# Design review: a minibinder against a Zooshikella phage protein

The site on this target, a phage protein from Zooshikella, poses a mixed chemical problem. Greasy and aromatic side chains sit beside charged ones of both signs, and exposed backbone offers hydrogen bonds that a binder has to match. A good partner must bury oil against oil, pair its charges correctly and keep its own loop in register with the target's backbone. Every structure and every change in binding described here was computed; none was measured.

The target sequence: MENLQKIKPGSLLAWSVSDHDGVERYFKIIFHEHEEGAKQIAKYAMRYKAEELVAHREPKFDRYAALGYVPVSELLLYGWSAVCGGCGKAISLHQKKTFKNVLTEGEDIWCNIDCFIKQRFREQKSNAYNNDTNQQPVQLEL

The starting design, an 88-residue minibinder: MESPRERFEREARELLREIEARFDALERRGLVERRGSSARVFRPEPLDPDEARALVLEMLRHAIAQLEEFLAAVGTDEDAERYIRERA

Predicted complex (target, then binder):
């Protein structure tokens, strides 16, 4: 009998991973069993070498391990700032009177509906270019 | 007896589910693709917990209203393409 649960879903932990030089740099929240594993996942997503990354435990987000991500609204609740997917500006609760227009879903947030449309229209244009053989637009994610 | 944090979690979960349902509708129509990438976030700063919970709930309620308006405006696929082009 396999006593080790097949995948150990309960052992996934939340980590905030950032560049070692980290001040004013962005973070990613990664779920993994180990610090080094979280850095390896973040390495590919953030395009840094693993030794250039630091990871910190985020126990308050461990409950999202089964979901696989932390909703941006929950990150904002704990004082994180999140980047608008359309215009790239930071959004935080410290700007409280601007939230009447904010859109959010899952890991994404937008200042307003126009920023949401701007991101989706930019992505459609990028997909059209990707059908051409020799040109790839620069990725704007991350 | 339900604590303020527990009340927030219940209310926020319901609102997030409503947001997700509206994005599901957009995705079924091919108007959006969901992404699996981690959010880009910056170092946290302290907040008053009661105020933060209230602001998040307000933000989520407004997001639902905006999504409802958007879904109504993009009634047909032709309307959706025109609407998006005009506002991009």
């Amino acid at each position: 009998m396999e006593n080790l649960q097949k995948i150990k879903p309960g052992s996934l932990l939340a980590w905030s991973v950032s560049d070692h030089d980290g001040v004013e740099r962005y973070f990613k929240i990664i779920f993994h069993e180990h610090e080094e594993g979280a850095k390896q996942i973040a390495k590919y997503a953030m395009r840094y070498k693993a030794e250039e990354l630091v990871a910190h435990r985020e126990p308050k987000f461990d409950r999202y391990a089964a979901l696989g991500y932390v909703p941006v609204s929950e990150l904002l609740l704990y004082g994180w700032s999140a980047v608008c997917g359309g215009c790239g500006k930071a959004i935080s609760l410290h700007q409280k009177k601007t939230f009447k227009n904010v859109l959010t879903e899952g890991e994404d947030i937008w200042c307003n509906i126009d920023c949401f449309i701007k991101q989706r229209f930019r992505e459609q244009k990028s997909n059209a270019y990707n059908n051409d053989t020799n040109q790839q637009p620069v990725q704007l994610e991350l | 007896m339900e604590s303020p944090r527990e009340r927030f979690e219940r209310e926020a979960r319901e609102l997030l589910r409503e947001i997700e349902a509206r994005f599901d509708a957009l995705e079924r129509r091919g108007l959006v693709e969901r992404r699996g990438s981690s959010a880009r976030v910056f170092r946290p700063e302290p907040l008053d917990p009661d105020e933060a919970r209230a602001l998040v709930l307000e933000m989520l309620r407004h997001a639902i209203a905006q999504l409802e308006e958007f879904l109504a405006a993009v009634g047909t696929d032709e309307d959706a393409e025109r609407y998006i082009r005009e506002r991009a």

In the starting model, binder helix 1 placed Phe23 against target Trp110 and Phe116. The long loop, roughly residues 30 to 47, ran along target Phe27, Trp80 and Val83, sharing several backbone hydrogen bonds. Helix 2 covered target Leu77, Leu93, Phe99 and Leu103. Helix 3 added a salt bridge from Arg87 to target Asp114. This design was the first parent sequence.

## 1. Glutamate 33 to lysine

Binder Glu33 sits in the loop, where it made only slight contact with target Arg120. The mutation reversed its charge. With lysine here, binding to the target was likely to be poorer, so the parent sequence stood. Lys33 formed a salt bridge with target Glu141, but elsewhere the loop lost backbone hydrogen bonds from Arg40 to target Val83 and from Val41 to target Phe27. The new charge pair probably did not repay those losses.

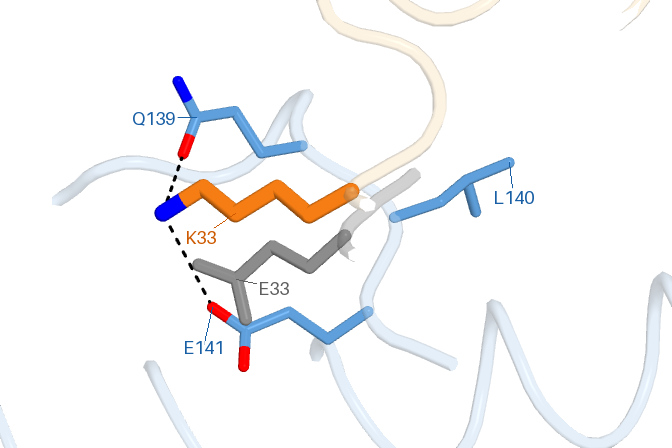
Glutamate 33 (gray) to lysine (orange), with target residues Gln139, Leu140 and Glu141 in blue. Dashes in these pictures mark polar contacts in a single prediction; a bond that most other predictions lack is treated as absent in the text.

## 2. Alanine 39 to phenylalanine, with glutamate 58 to phenylalanine

Ala39, in the loop, packed against target Glu107. Binder Glu58, on helix 2, had no steady partner on the target. Our calculations indicated that the paired mutations strongly disfavored complex formation, and neither was kept. The model gave no reliable placement for the complex, so new contacts cannot be read from it. Two bulky aromatic rings were perhaps hard to accommodate, but this candidate cannot say which one mattered.

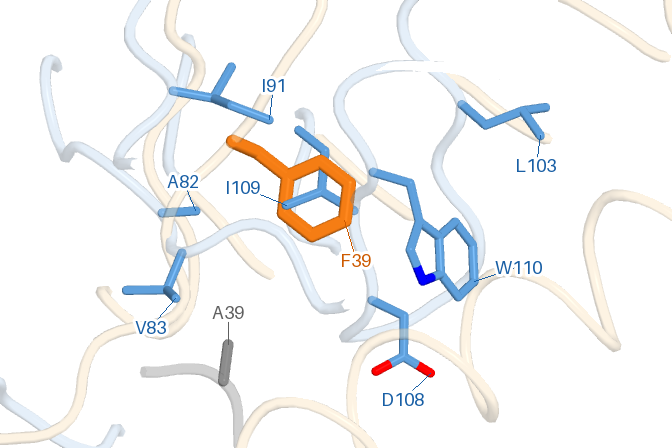
Alanine 39 to phenylalanine, laid onto the earlier design's pose, near target residues Ala82, Val83, Ile91, Leu103, Asp108, Ile109 and Trp110.

## 3. Proline 44 to serine, with alanine 63 to serine

Pro44, in the loop, rested on target Gly79 and Trp80. Ala63, on helix 2, packed against target Leu103. Predicted binding after both mutations improved, tentatively, and the double mutant became the parent sequence. Ser44 hydrogen-bonded to Gly79 through both its backbone and its side chain. Ser63 kept its packing on Leu103, while its side chain reached the backbone of target Val102 and Thr104. Small hydroxyl groups probably suited these polar spots, where the old side chains could not hydrogen-bond. Nearby, Glu45 and Pro46 gave up backbone hydrogen bonds, and the two serines' shares in the gain were not separated.

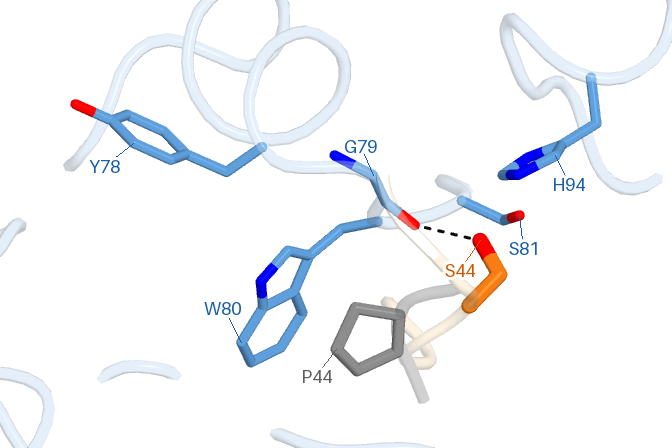
Proline 44 to serine, beside target residues Tyr78, Gly79, Trp80, Ser81 and His94.

## 4. Glycine 30 to aspartate, with glutamine 66 to isoleucine

Gly30, at the start of the loop, just brushed target Arg122. Gln66, on helix 2, hydrogen-bonded through its side chain to the backbone of target Asn101 and packed on Asn101 and Leu103. Against the target, this candidate was predicted to perform far worse than the parent sequence, which was retained. Asp30 found no steady contact. Ile66 packed on Asn101, Leu103 and Ile113 but, having no polar group in its side chain, could not replace the hydrogen bond. That loss may have contributed, though the whole pose shifted and the two mutations were not tested apart.

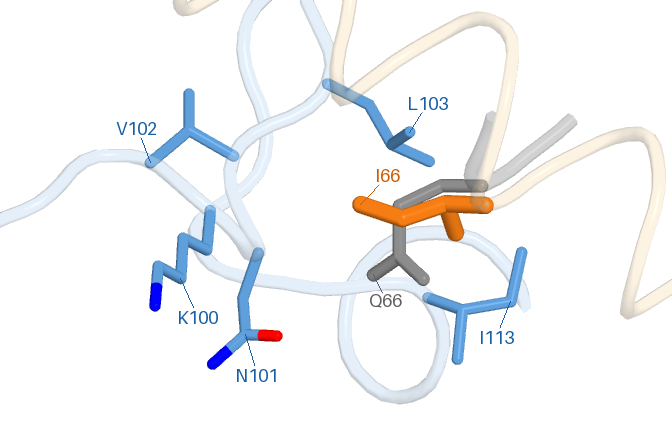
Glutamine 66 to isoleucine, with target residues Lys100, Asn101, Val102, Leu103 and Ile113.

## 5. Leucine 31 to proline

Leu31, in the loop, packed on target Phe121 and shared a backbone hydrogen bond with target Arg122. If this mutation were made, binding to the target would likely be poorer, and the parent sequence was left unchanged. Pro31 kept only a glancing contact with target Gln124. The pose moved, and Ile19 and Val32 lost packing as well. Proline's rigid ring may have disturbed the loop.

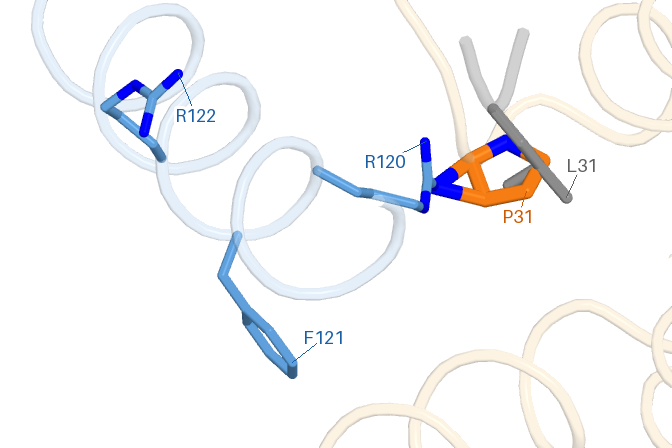
Leucine 31 to proline, near target residues Arg120, Phe121 and Arg122.

## 6. Phenylalanine 42 to leucine, with leucine 60 to glutamine

Phe42, in the loop, packed on target Tyr26, Ser81, Val83 and Ala90 and shared a backbone hydrogen bond with Ser81. Leu60, on helix 2, lightly touched target Ser73 and Thr104. Our calculations indicated that the pair strongly disfavored complex formation with the target; both mutations were dropped. Leu42 kept the backbone bond but lost its packing on Val83 and Ala90, while Gln60 had no steady contact. A smaller side chain without an aromatic ring probably filled the space at 42 less well, although the change at 60 may share the blame.

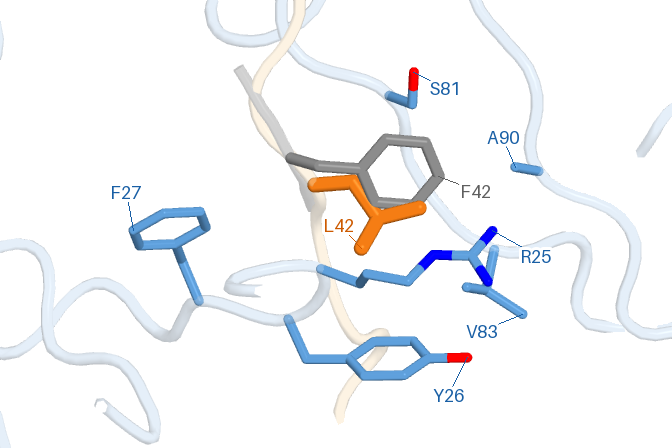
Phenylalanine 42 to leucine, with target residues Arg25, Tyr26, Phe27, Ser81, Val83 and Ala90.

## 7. Alanine 39 to tyrosine

In this parent sequence, Ala39 made slight contact with target Phe27 and Glu107. Here the position was changed alone. Predicted binding to the target was sharply reduced, tentatively, and alanine stayed. Tyr39 found no steady partner, the pose shifted, and helix 1 lost Phe8's packing on target Leu77 and Glu9's salt bridge with target Arg63. The likely reason is size: this part of the loop seems to have little room for a large ring.

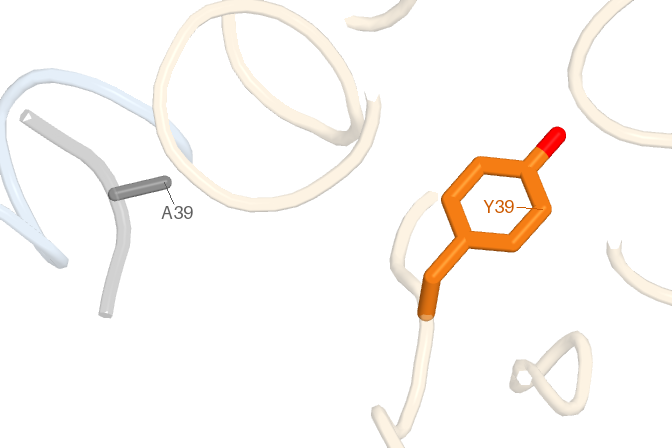
Alanine 39 to tyrosine, with the old binder laid onto the new pose; no target residue is close enough to be drawn.

## 8. Valine 41 to leucine

Val41, in the loop, packed on target Phe27, Trp80 and Ala82 and shared a backbone hydrogen bond with Phe27. Against the target, the leucine variant was predicted to perform on par with the parent sequence, which was kept. Leu41 preserved all of these contacts and added packing on target Ile29 and Leu75. Elsewhere, Arg34 lost its salt bridge with target Glu105. One greasy side chain had replaced another, which may be why little changed.

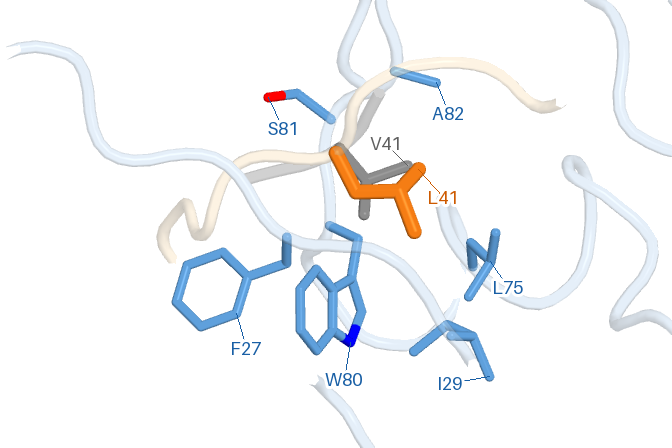
Valine 41 to leucine, among target residues Phe27, Ile29, Leu75, Trp80, Ser81 and Ala82.

## 9. Arginine 43 to valine

Arg43, in the loop, did several jobs at once: it hydrogen-bonded to target Ser16, packed on target Phe27 and Trp80, and formed a salt bridge with target Glu58. With valine in its place, binding to the target was likely to be poorer, and the arginine was retained. Val43 made only light contact with target Gly79 and Trp80. Short and uncharged, it could not replace the salt bridge, a probable cause of the loss.

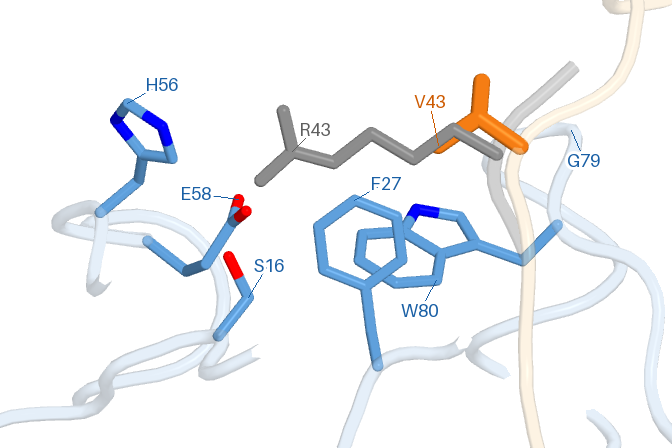
Arginine 43 to valine, with target residues Ser16, Phe27, His56, Glu58, Gly79 and Trp80.

## 10. Glutamate 33 to lysine, in the newer parent sequence

The charge reversal from the first candidate was tried again, now alongside Ser44 and Ser63. Glu33 still made only slight contact with target Arg120. Our calculations indicated that the mutation was neutral toward complex formation with the target, and it was not carried forward. Lys33 hydrogen-bonded to Arg120 through its backbone, without the earlier salt bridge to Glu141. Ser44 lost its hydrogen bonds with Gly79, yet the prediction barely moved. The side chain at 33 probably matters little in this setting, where the earlier loop losses at 40 and 41 did not recur.

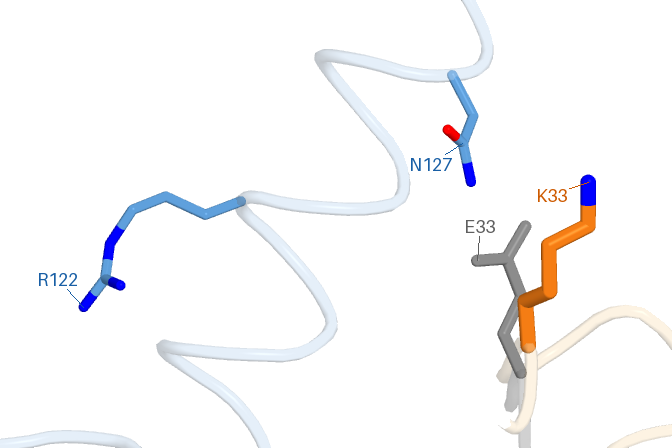
Glutamate 33 to lysine in the newer parent sequence, near target residues Arg122 and Asn127.

## 11. Glycine 30 to arginine

Gly30 offered only a faint contact with target Arg122. Predicted binding to the target after this single mutation was reduced, tentatively, so glycine remained. Arg30 lightly touched target Asp108, and Leu31 lost both its packing on Phe121 and its backbone bond with Arg122. Glycine is uniquely small and flexible, and any side chain here may constrain the loop.

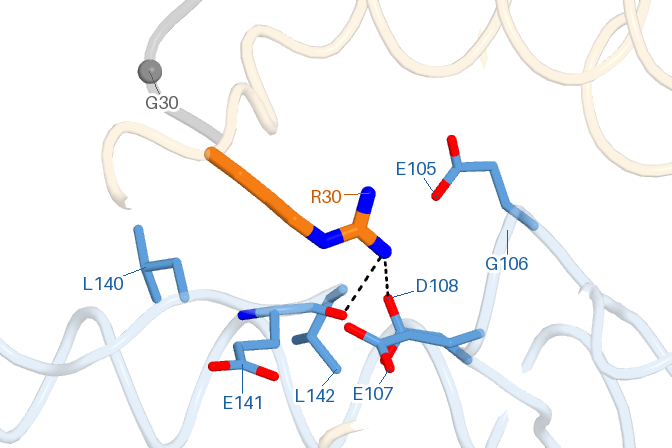
Glycine 30 to arginine, with the old binder laid onto the new pose, near target residues Glu105, Gly106, Glu107, Asp108, Leu140, Glu141 and Leu142.

## 12. Valine 41 to isoleucine, with leucine 47 to phenylalanine

Val41 again covered target Phe27, Trp80 and Ala82. Leu47, at the end of the loop, packed on target Leu93 and His94. Against the target, the double mutant was predicted to perform on par with the parent sequence, which stayed in place. Ile41 kept the old contacts and added Ile29 and Leu75, while Phe47 added target Lys96. Both replacements stayed greasy, consistent with the small net effect, though opposing effects could have cancelled.

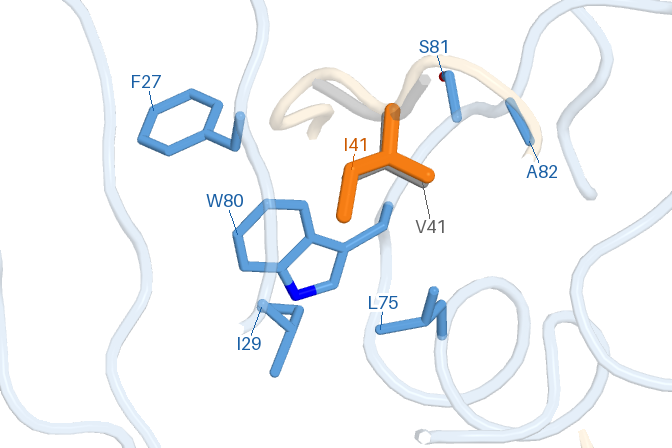
Valine 41 to isoleucine, among target residues Phe27, Ile29, Leu75, Trp80, Ser81 and Ala82.

## 13. Arginine 40 to lysine

Arg40, in the loop, packed on target Tyr26 and Val83 and paired backbone to backbone with Val83. If lysine is placed here, binding to the target is likely to be comparable; the parent sequence was kept. Lys40 reproduced every one of those contacts. Keeping a long, positively charged side chain probably explains the tolerance.

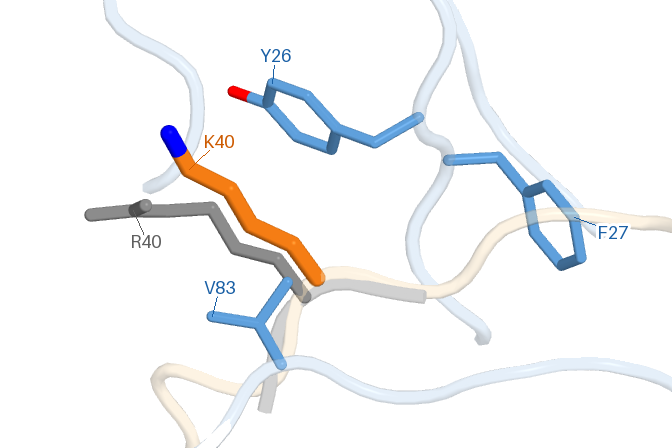
Arginine 40 to lysine, beside target residues Tyr26, Phe27 and Val83.

## 14. Methionine 59 to isoleucine

Met59, on helix 2, packed on target Ser73, Leu76, Phe99 and Val102. Our calculations indicated that isoleucine favored complex formation with the target, and the mutation joined the two serines in a new parent sequence. Ile59 touched only Phe99 and Val102, fewer residues than before. Ala39 gained a backbone hydrogen bond with target Glu107, while other loop contacts were lost. These contacts do not clearly explain the gain; a stiffer side chain that gives up less freedom on binding is one possibility.

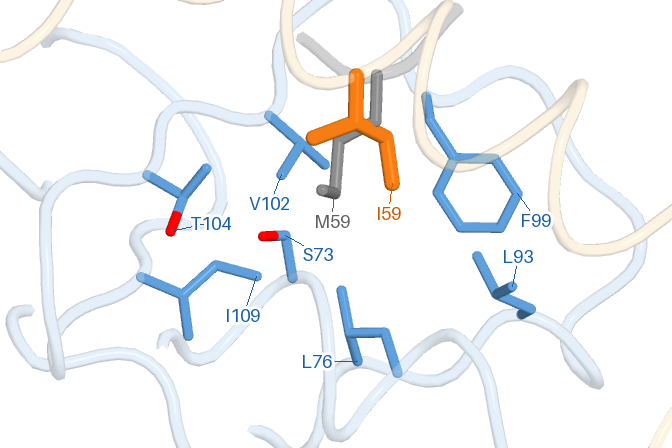
Methionine 59 to isoleucine, with target residues Ser73, Leu76, Leu93, Phe99, Val102, Thr104 and Ile109.

## 15. Arginine 35 to glutamate, with arginine 43 to tyrosine

Arg35, in the loop, lay near target Arg120, a like charge. Arg43 still held its hydrogen bond to Ser16, its packing on Phe27 and Trp80, and its salt bridge with target Glu58. Predicted binding to the target after the two mutations was greatly reduced, tentatively, and both arginines were kept. No dependable pose emerged, so the new contacts are unknown. Tyrosine cannot replace the positive charge at 43, a plausible part of the loss, but the change at 35 was not isolated.

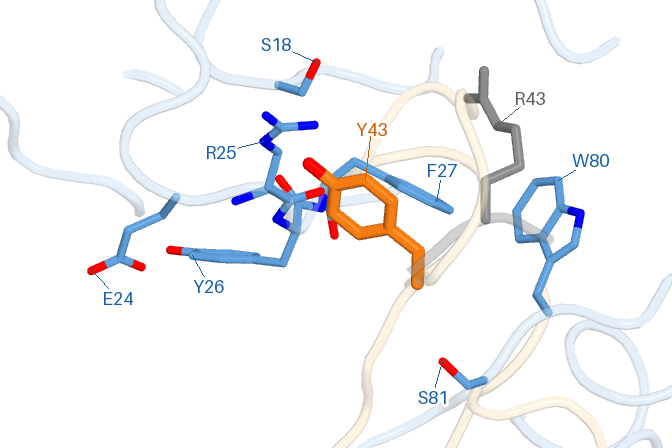
Arginine 43 to tyrosine, laid onto the earlier design's pose, near target residues Ser18, Glu24, Arg25, Tyr26, Phe27, Trp80 and Ser81.

## 16. Arginine 35 to glutamate, with valine 41 to proline

Arg35 was again reversed in charge, this time alongside Val41, which packed on target Phe27, Leu75 and Trp80 and shared its backbone bond with Phe27. Against the target, the double mutant was predicted to perform far worse than the parent sequence, and neither mutation was adopted. Glu35 gained a salt bridge with target Arg122. Pro41 kept the backbone bond but lost its packing on Phe27, and Ser38 lost its hydrogen bond to target Lys28. Proline's rigidity may have suited this loop poorly, though the contributions remain entangled.

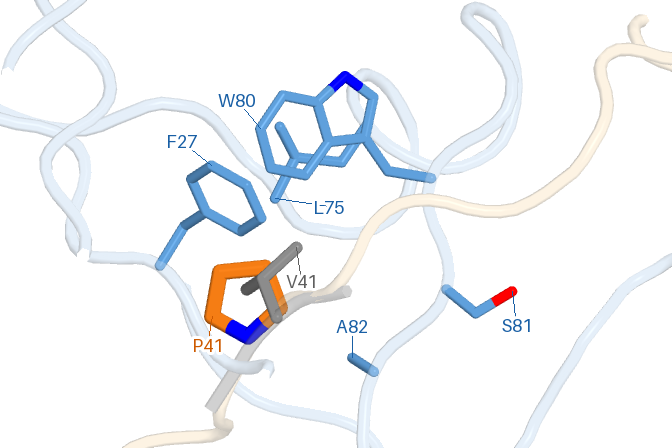
Valine 41 to proline, with target residues Phe27, Leu75, Trp80, Ser81 and Ala82.

## 17. Arginine 43 to phenylalanine, with glutamine 66 to asparagine

Arg43 kept the same polar, charged and packing contacts as before. Gln66 hydrogen-bonded through its side chain to the backbone of target Asn101 and Val102. With both mutations made, binding to the target was likely to be much poorer, and the parent sequence stood. The complex again had no trustworthy pose. Phenylalanine removes the charge at 43, and asparagine is shorter than glutamine; either could have hurt, and this candidate does not tell them apart.

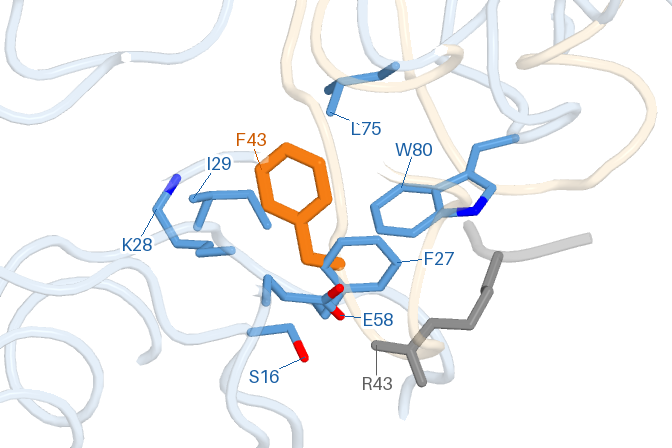
Arginine 43 to phenylalanine, laid onto the earlier design's pose, near target residues Ser16, Phe27, Lys28, Ile29, Glu58, Leu75 and Trp80.

## 18. Valine 32 to leucine, with histidine 62 to asparagine

Val32, in the loop, packed on target Phe116 and Arg120. His62, on helix 2, packed on target Lys100. Our calculations indicated that the pair was neutral toward complex formation with the target, and neither mutation was taken up. Leu32 made only light contact with Phe116 and Gln124. Asn62 kept the packing on Lys100 and added a side-chain hydrogen bond to the backbone of Phe99. That gain may have offset the weaker contact at 32, but the pair was not split.

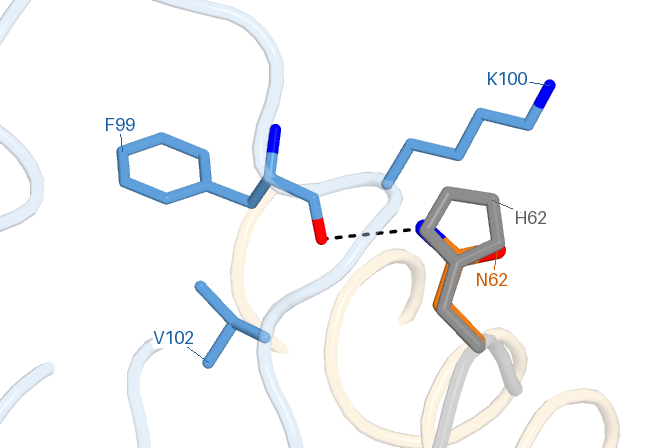
Histidine 62 to asparagine, near target residues Phe99, Lys100 and Val102.

## The best design and what this target wants

The best design carried three mutations from the start: proline 44 to serine, alanine 63 to serine and methionine 59 to isoleucine. It was predicted to bind better than the starting design.

The final sequence: MESPRERFEREARELLREIEARFDALERRGLVERRGSSARVFRSEPLDPDEARALVLEILRHSIAQLEEFLAAVGTDEDAERYIRERA

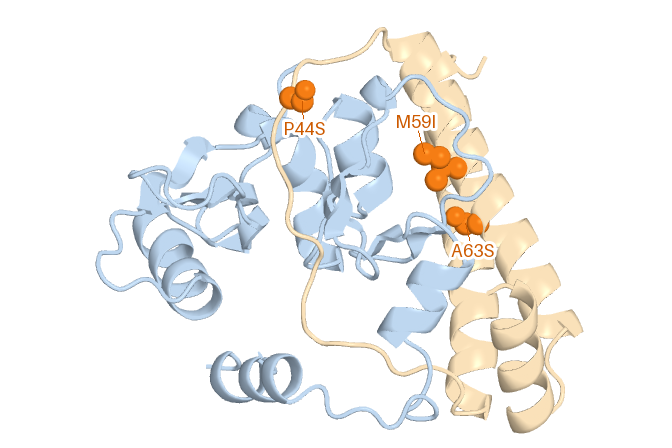
The whole final complex, target in pale blue and binder in pale orange, with the side chains that differ from the start shown as orange spheres.

The predictions favored a binder whose loop stays in register with the target's backbone. Arginine at 43 had the strongest case: valine alone was poorer, and tyrosine and phenylalanine each appeared in much poorer pairs. The position appears to want a long, positively charged side chain that can reach target Glu58 while lying against Phe27 and Trp80. Position 40 accepted lysine for arginine.

Position 41 seemed to want a greasy side chain. Leucine was neutral alone and isoleucine neutral in a pair, while proline appeared only in a much poorer pair. Phenylalanine at 42 looked worth keeping, though leucine was tested only alongside another mutation. Position 39 should stay small, since tyrosine alone was strongly disfavored. Glycine is the safer choice at 30, and proline is best avoided at 31.

On helix 2, isoleucine was favored at 59 against target Phe99 and Val102. Serine at 63 kept its contact with the backbone of Thr104 in the final model. Serine at 44 did not keep its bonds to Gly79, so its share of the gain is less certain. Glutamine at 66 is prudent to keep, because both replacements came in much poorer pairs, though neither was tested alone.

Positions 32, 33, 47 and 62 looked more forgiving, with the caveat that lysine at 33 was unfavorable in the starting design. Glutamate at 35 remains unresolved, having been tried only in poor pairs. The greasy contacts of Phe23, Leu55 and Phe70, and the salt bridge from Arg87 to target Asp114, were never tested by mutation, but they persisted in the final model and are sensible to preserve.